# Designing a nanobody against a DnaB-like helicase domain

The target is a DnaB-like helicase N-terminal domain-containing protein from Gammaproteobacteria.

Target sequence: MSASPLESMPNSLSAEQAVLGGLMLDNCRWDEVADRIVADDFYTSAHREIFSEMERLLSHGKPIDLITLAEALEQNGKLERAGGFAYLAEMSKNTPSAANICAYADIVRERAVVREMISVANEIAEAGYAQDGRGSNELLDMAC

Starting nanobody, numbered sequentially along the chain: EVQLVESGGGLVQAGGSLRLSCVASGITLSDVMLAWYRQPPGNERDWVATIIGDIKVYADSVKGRFTVSRDNAKNTLYLQMNSLEPEDTATYYCWDLDNEIWGQGTLVTVSS

Backbone model:
Amino acid sequence: MSASPLESMPNSLSAEQAVLGGLMLDNCRWDEVADRIVADDFYTSAHREIFSEMERLLSHGKPIDLITLAEALEQNGKLERAGGFAYLAEMSKNTPSAANICAYADIVRERAVVREMISVANEIAEAGYAQDGRGSNELLDMAC
Amino acid sequence: EVQLVESGGGLVQAGGSLRLSCVASGITLSDVMLAWYRQPPGNERDWVATIIGDIKVYADSVKGRFTVSRDNAKNTLYLQMNSLEPEDTATYYCWDLDNEIWGQGTLVTVSS
């Protein structure tokens, strides 16, 4: 039933890559993207690390490009966890434009919301199997 | 539990080819960042190639000779190694970045 759904959870790696690459291409789109998504909305840990570093730099008015982002990640000991310089470079190269970045951010958010819904449903199901009637009110609260 | 098991290593003459496999259990490979690393005898591990989604990147020393790929139906990561050189001699590991899991490694020896 749910033995492997966590590994098969809804995601769009291409939308995530387009958001991150688009932000490197056009830093001015930061506020629009930040209004839509947070780092935890990204599916892979590499993309969460990249977005978190972008957030730190851009929210403090520090512009980024491939070089400055990679240097910042390395100074924090996170460059390898973010996929390494070659990955950042290729992701940036494969993003021709930031024109649709908000649409891609909405996709990232939608997948994260569906993943959270699945996670909550699994928690409710597990709690129901493990508990008798004593936990019914708490189970209903989890669903809300 | 996440496990990665490499296979396909062996002895091959320079100019030859090998295909390495990394079979995963406990994860769906199509959804994670995966990499091949290698450790030459007496040296540290070196990055070889990375795949996430449709993006593939390679170390300069293997570009054009090695190809990383994934078979989602078999939950298996591959490294096709062509035009092998003695400098490619190493133990090859697959790495799951998201779960921070290494495989056991498979030895490749390239003889002149």
């Amino acid at each position: 039933m749910s033995a492997s759904p966590l590994e098969s959870m809804p995601n769009s790696l291409s939308a995530e890559q387009a958001v991150l690459g688009g932000l490197m291409l056009d830093n001015c789109r930061w506020d629009e993207v930040a209004d839509r998504i947070v780092a935890d909305d990204f599916y892979t840990s590499a993309h969460r690390e990249i977005f978190s570093e972008m957030e730190r730099l851009l929210s403090h008015g520090k512009p980024i490009d491939l070089i400055t982002l990679a240097e910042a990640l390395e100074q924090n000991g996170k460059l390898e966890r973010a996929g390494g310089f070659a990955y950042l470079a290729e992701m940036s190269k494969n993003t021709p434009s930031a024109a649709n970045i908000c649409a891609y951010a909405d996709i990232v958010r939608e997948r994260a919301v569906v993943r959270e819904m699945i996670s909550v449903a699994n928690e409710i199901a597990e709690a129901g199997y493990a508990q008798d009637g004593r936990g019914s009110n708490e189970l209903l609260d989890m669903a809300c | 539990e996440v496990q990665l098991v490499e296979s396909g290593g062996g002895l091959v003459q320079a100019g030859g080819s090998l295909r390495l496999s990394c079979v995963a259990s406990g994860i769906t490979l199509s959804d994670v960042m995966l990499a091949w690393y290698r450790q030459p005898p007496g040296n540290e591990r070196d990055w070889v190639a990375t795949i996430i989604g449709d993006i593939k990147v390679y170390a300069d020393s293997v570009k054009g000779r090695f190809t990383v790929s994934r078979d989602n139906a078999k939950n298996t990561l591959y490294l096709q190694m062509n035009s092998l050189e003695p400098e490619d001699t190493a133990t090859y590991y697959c790495w799951d970045l998201d779960n921070e899991i290494w495989g056991q490694g498979t030895l490749v020896t390239v003889s002149s």

Every structure and effect described here is computed, and none is measured.

## CDR1 and CDR2 around the target's Y87

Is the I55->L candidate predicted to bind more tightly than the starting design? No, less tightly. In CDR2, I55 rests against the target's Q17, Y87, E90 and M91. Leucine keeps Y87 and E90 but loses the others, although the binder's I52 now reaches the target's L13. Leucine is similarly hydrophobic but branches farther from the backbone, so shape probably matters here.

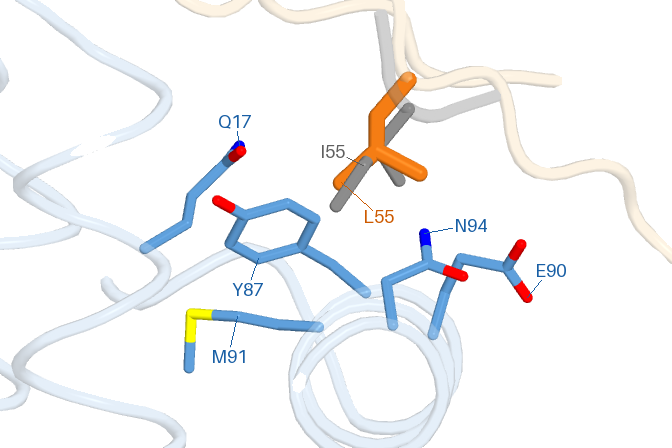
I55->L beside the target's Q17, Y87, E90 and M91, with the old side chain gray, the new one orange and target residues blue. Each close-up shows one of several predicted models, with close polar atoms joined by dashes; the text counts only contacts that most of the models share.

Is M33->Y expected to bind worse? Yes, worse. This CDR1 methionine lies against the target's G83, and tyrosine keeps that contact while adding A46. The contacts alone do not explain the drop, though a rigid ring may fit less comfortably than a flexible chain.

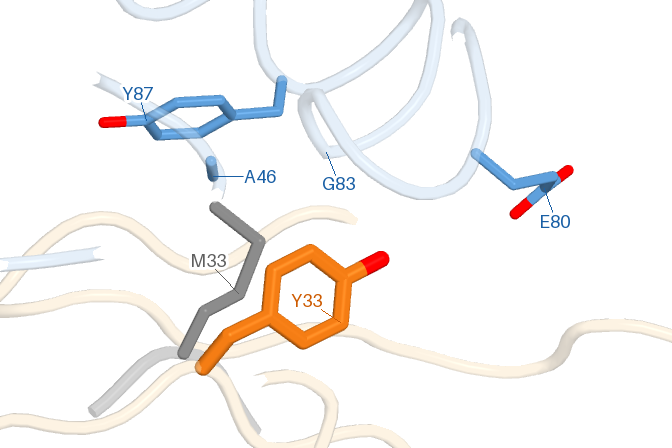
M33->Y with the target's A46, E80, G83 and Y87.

Could you order I52->R without worrying about binding? No, predicted binding drops sharply. I52 in CDR2 leans on the target's Y87, whereas the arginine candidate finds no reliable placement on the target. A long, charged side chain probably suits this hydrophobic contact poorly.

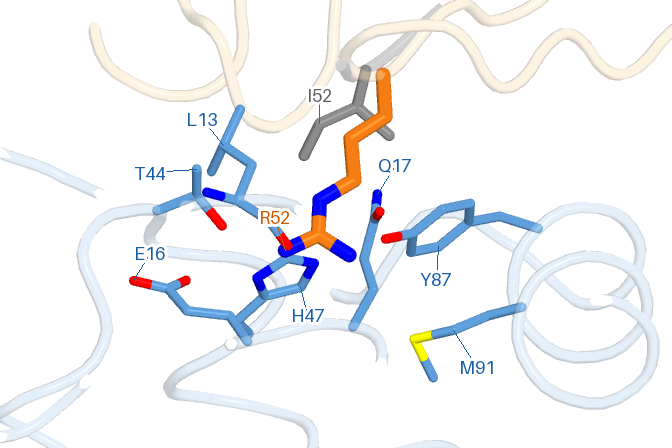
I52->R laid onto the earlier design's pose, near the target's L13, T44 and Y87.

## The target's N-terminal loop and neighboring helices

Does T28->S weaken or strengthen predicted binding? It strengthens it. In CDR1, T28 only grazes the target's E7 and S8, while serine hydrogen-bonds to the backbone of L6 in the same loop. The binder's I52 also picks up the target's L13. Shedding a methyl group may let the hydroxyl approach the backbone, and this candidate becomes the working design.

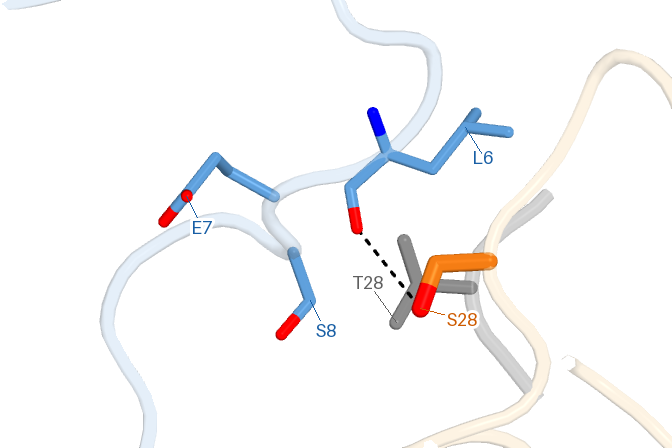
T28->S with the target's L6, E7 and S8.

Does V57->L weaken the modelled interaction? Yes, it does. Both residues at this CDR2 position touch the target's helical A86, Y87 and E90. Elsewhere, the binder's L97 gains a backbone hydrogen bond to the target's S45, but D31, I52 and I55 lose their respective contacts with the target's Y43, T44 and Y87. The longer side chain may nudge its neighbors out of place.

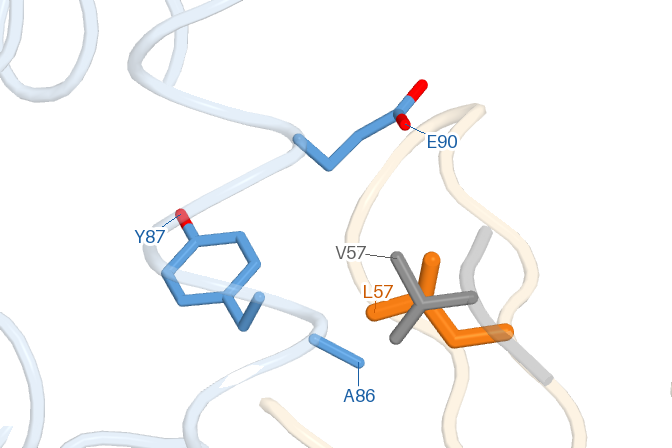
V57->L with the target's A86, Y87 and E90.

Is I52->E predicted to bind more tightly than the working design? No, far less tightly. Isoleucine now nestles among the target's L13, T44 and Y87, and with glutamate the complex cannot be modelled with confidence. Since both charges fare badly, this spot probably needs a nonpolar residue.

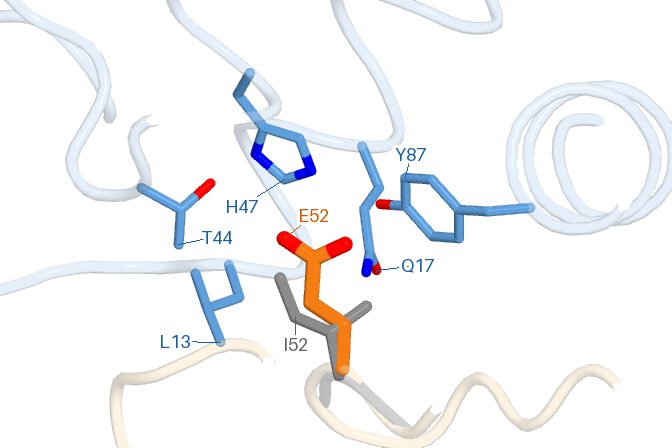
I52->E laid onto the earlier design's pose, near the target's L13, T44 and Y87.

Should we expect I27->G to bind worse? No, about equally. I27 in CDR1 merely brushes the target's P5 and L6, and glycine still brushes P5, while the binder's W95 gains contact with the target's E80. The isoleucine seems to contribute little, and the working design stays unchanged.

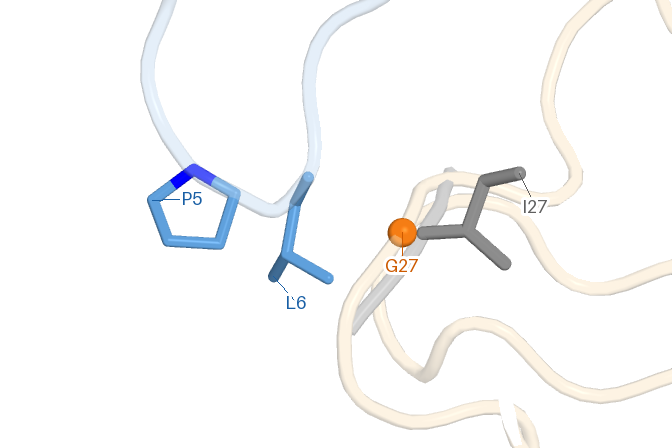
I27->G with the target's P5 and L6.

Could you order D31->S without fear of losing binding? Yes, predicted binding holds steady. D31 in CDR1 hydrogen-bonds to the target's S8 and N11 and sits against Y43. Serine keeps the N11 bond and the Y43 contact and adds L13, but gives up S8, and the binder's Y37 loses its hydrogen bond to the target's E80. The negative charge appears dispensable, but with no gain, D31 stays.

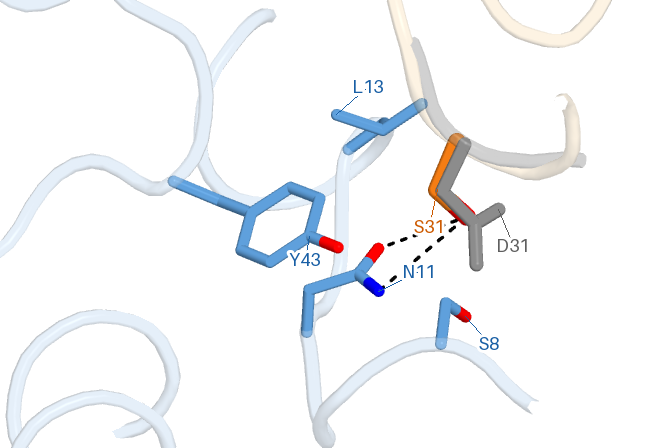
D31->S with the target's S8, N11, L13 and Y43.

Does D31->Q weaken or strengthen computed binding? It weakens it. Glutamine touches the target's N11, L13 and Y43 but forms neither of aspartate's hydrogen bonds. Together with the serine result, this suggests that a short polar side chain is best placed to bond with N11.

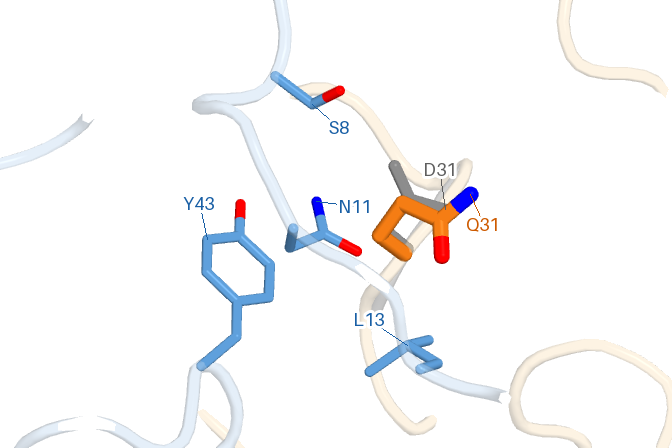
D31->Q with the target's S8, N11, L13 and Y43.

Does I55->D weaken the predicted interaction? Yes, greatly. In the working design, I55 covers the target's Y87, E90 and M91, but the aspartate candidate has no dependable bound arrangement. A likely reason is that it replaces hydrophobic contact with a negative charge next to the acidic E90.

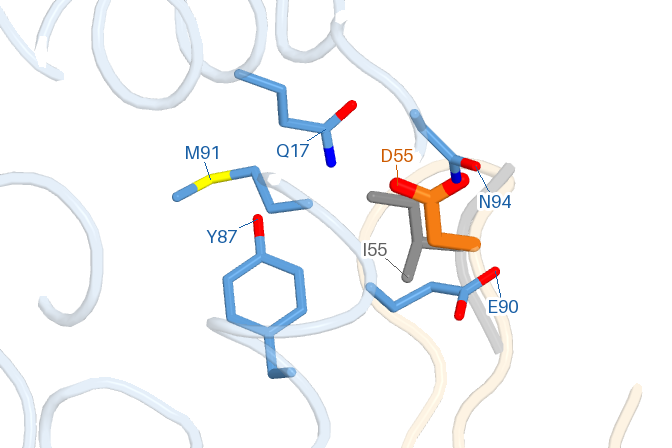
I55->D laid onto the earlier design's pose, near the target's Y87, E90 and M91.

## CDR3 at the target's R81 and S45

Is E100->D predicted to bind more tightly than the working design? Yes, more tightly. E100 in CDR3 formed a salt bridge with the target's R81 in the starting model, but has no consistent contact in the working design. Aspartate lies against R81 and makes that bridge. The binder's Y37 and W95 also settle against the target's E80, and W95 against R81. The shorter acid probably holds its charge in place more steadily, and the substitution joins T28->S in the working design.

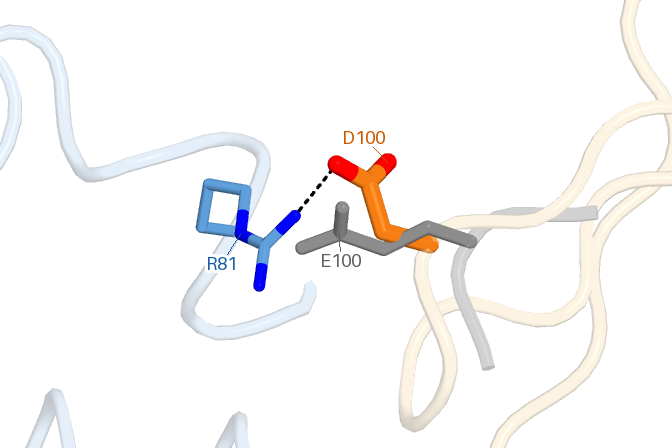
E100->D with the target's R81.

Is D98->S expected to bind worse? Yes, much worse. D98 in CDR3 rests on the target's T44 and hydrogen-bonds to both the backbone and side chain of S45, whereas serine only skims S45. The binder's M33 trades the target's G83 for T44, while I52 and L97 lose the target's L13 and A46, respectively. Acidic side chains pair well with exposed backbone NH groups at the start of a helix, so D98 may be an anchor of this kind.

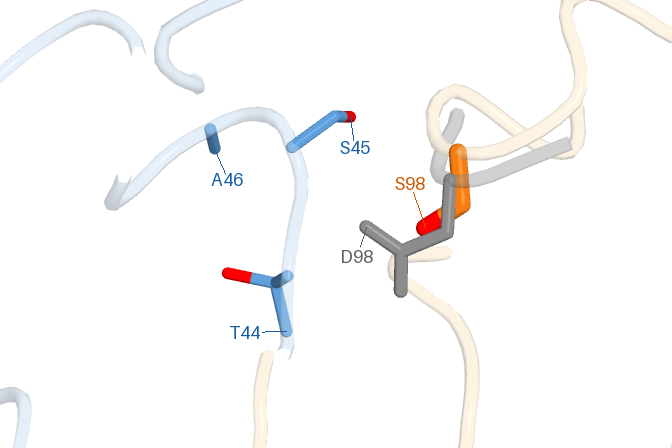
D98->S with the target's T44, S45 and A46.

## Across the CDR loops

Could you order I55->S/V57->I/L97->S without worrying about binding? No, binding is predicted to drop. In CDR2, S55 gives up the target's Y87 and E90 for a faint touch on Q17, while I57 keeps valine's contacts. In CDR3, S97 exchanges leucine's packing against the target's A46 and R81 for a backbone hydrogen bond to R81. The binder's I52 also loses the target's L13. Lost packing is a plausible cause, but no single substitution can be blamed.

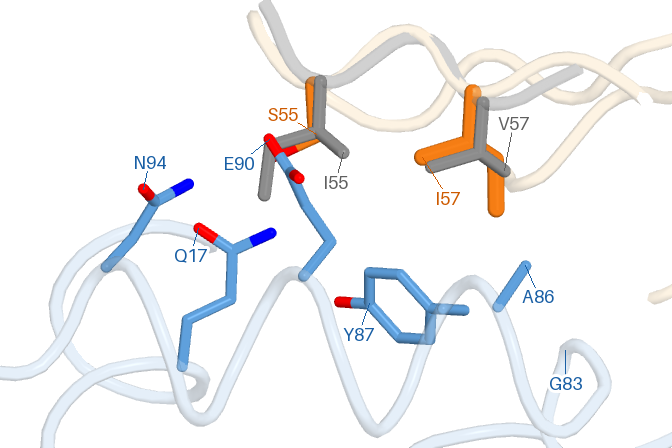
V57->I and I55->S with the target's Q17, A86, Y87 and E90.

Does V32->L/I55->T/L97->N weaken or strengthen predicted binding? It strengthens it. Position 32 in CDR1 has no consistent target contact before or after. T55, branched like isoleucine, stays against the target's Y87 and E90 and adds a hydrogen bond to Q17. N97 gives up the target's A46 but lies along R81, hydrogen-bonding to its backbone and side chain. Adding polar bonds while keeping most of the packing may explain the gain, though the credit cannot be divided. All three substitutions enter the working design.

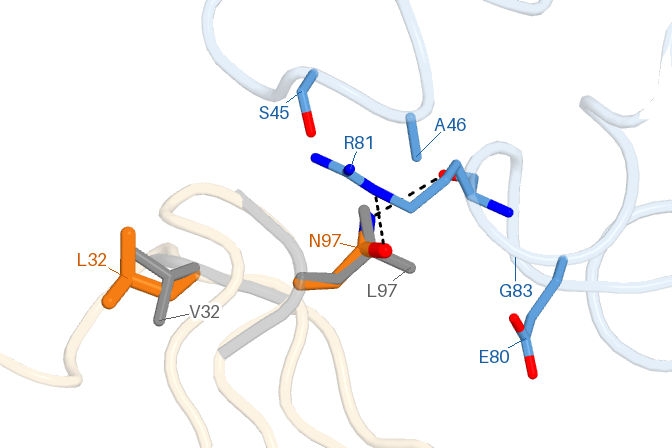
L97->N and V32->L with the target's S45, A46, E80 and R81.

Does D31->S weaken the modelled interaction in this new setting? No, it is essentially unaffected. Serine keeps the hydrogen bond to the target's N11 and the contact with Y43, but loses S8 and L13. The binder's S30 now bonds to the target's S8, perhaps compensating. D31 is retained.

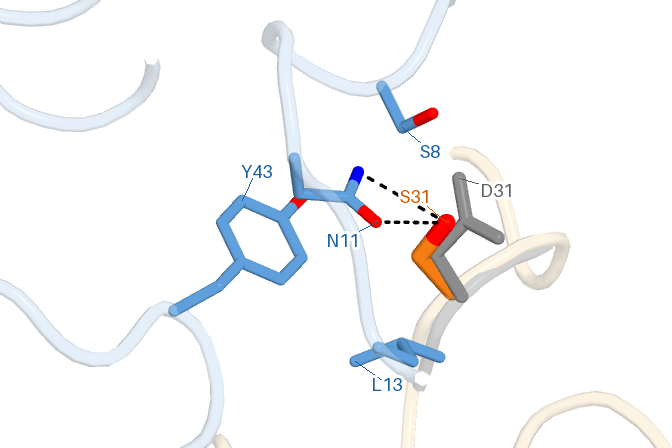
D31->S with the target's S8, N11, L13 and Y43.

Is M33->Q predicted to bind more tightly than the working design? No, far less tightly. Methionine now fits against the target's A46, G83 and Y87, while glutamine only grazes A46, E80, R81 and G83. The binder's N97 gains a hydrogen bond to the target's S45, but I52 loses packing against the target's T44, and D100 against R81. Glutamine is similar in length, so its polar tip is the likely problem.

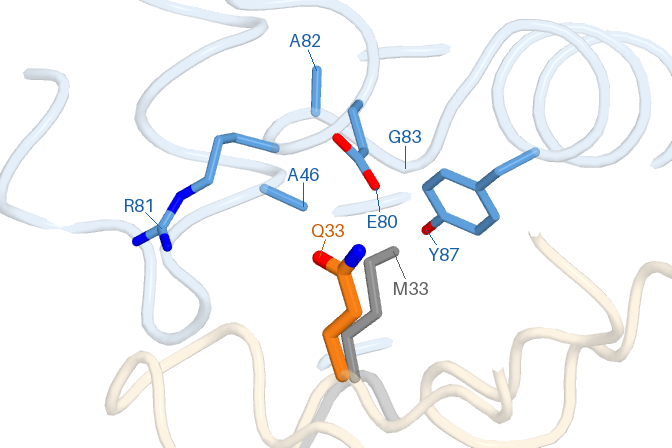
M33->Q with the target's A46, R81, G83 and Y87.

## What this target wants from a binder

The best design carries T28->S/V32->L/I55->T/L97->N/E100->D. It is predicted to bind far better than the start, with a confidently modelled interface.

Final sequence: EVQLVESGGGLVQAGGSLRLSCVASGISLSDLMLAWYRQPPGNERDWVATIIGDTKVYADSVKGRFTVSRDNAKNTLYLQMNSLEPEDTATYYCWDNDNDIWGQGTLVTVSS

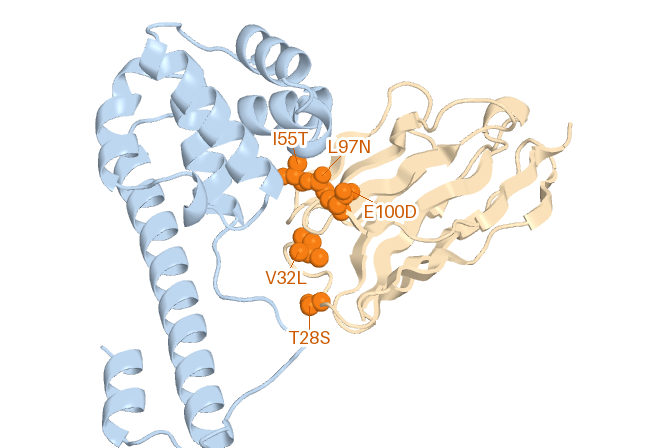
The final complex, with the target pale blue, the binder pale orange and side chains that differ from the start as orange spheres.

Around the target's Y87, the predictions favor hydrophobic residues of the right shape: the binder's M33, I52 and V57, with framework W47 alongside. At binder position 55 they favor a side chain branched near the backbone, either isoleucine or the threonine that appeared in a favorable combination.

Toward the target's S45 and R81, they favor short polar residues in CDR3: D98 as an apparent anchor, D100 for the salt bridge and, less certainly, N97. The binder's Y37 and W95 support this region at the target's E80. Along the target's N-terminal loop, they favor serine at binder position 28 and aspartate or serine at 31, while 27 tolerates glycine.

The predictions argue most strongly against a charge at binder position 52, aspartate at 55, glutamine at 33 and serine at 98. They also disfavor leucine at 55 or 57, tyrosine at 33 and glutamine at 31.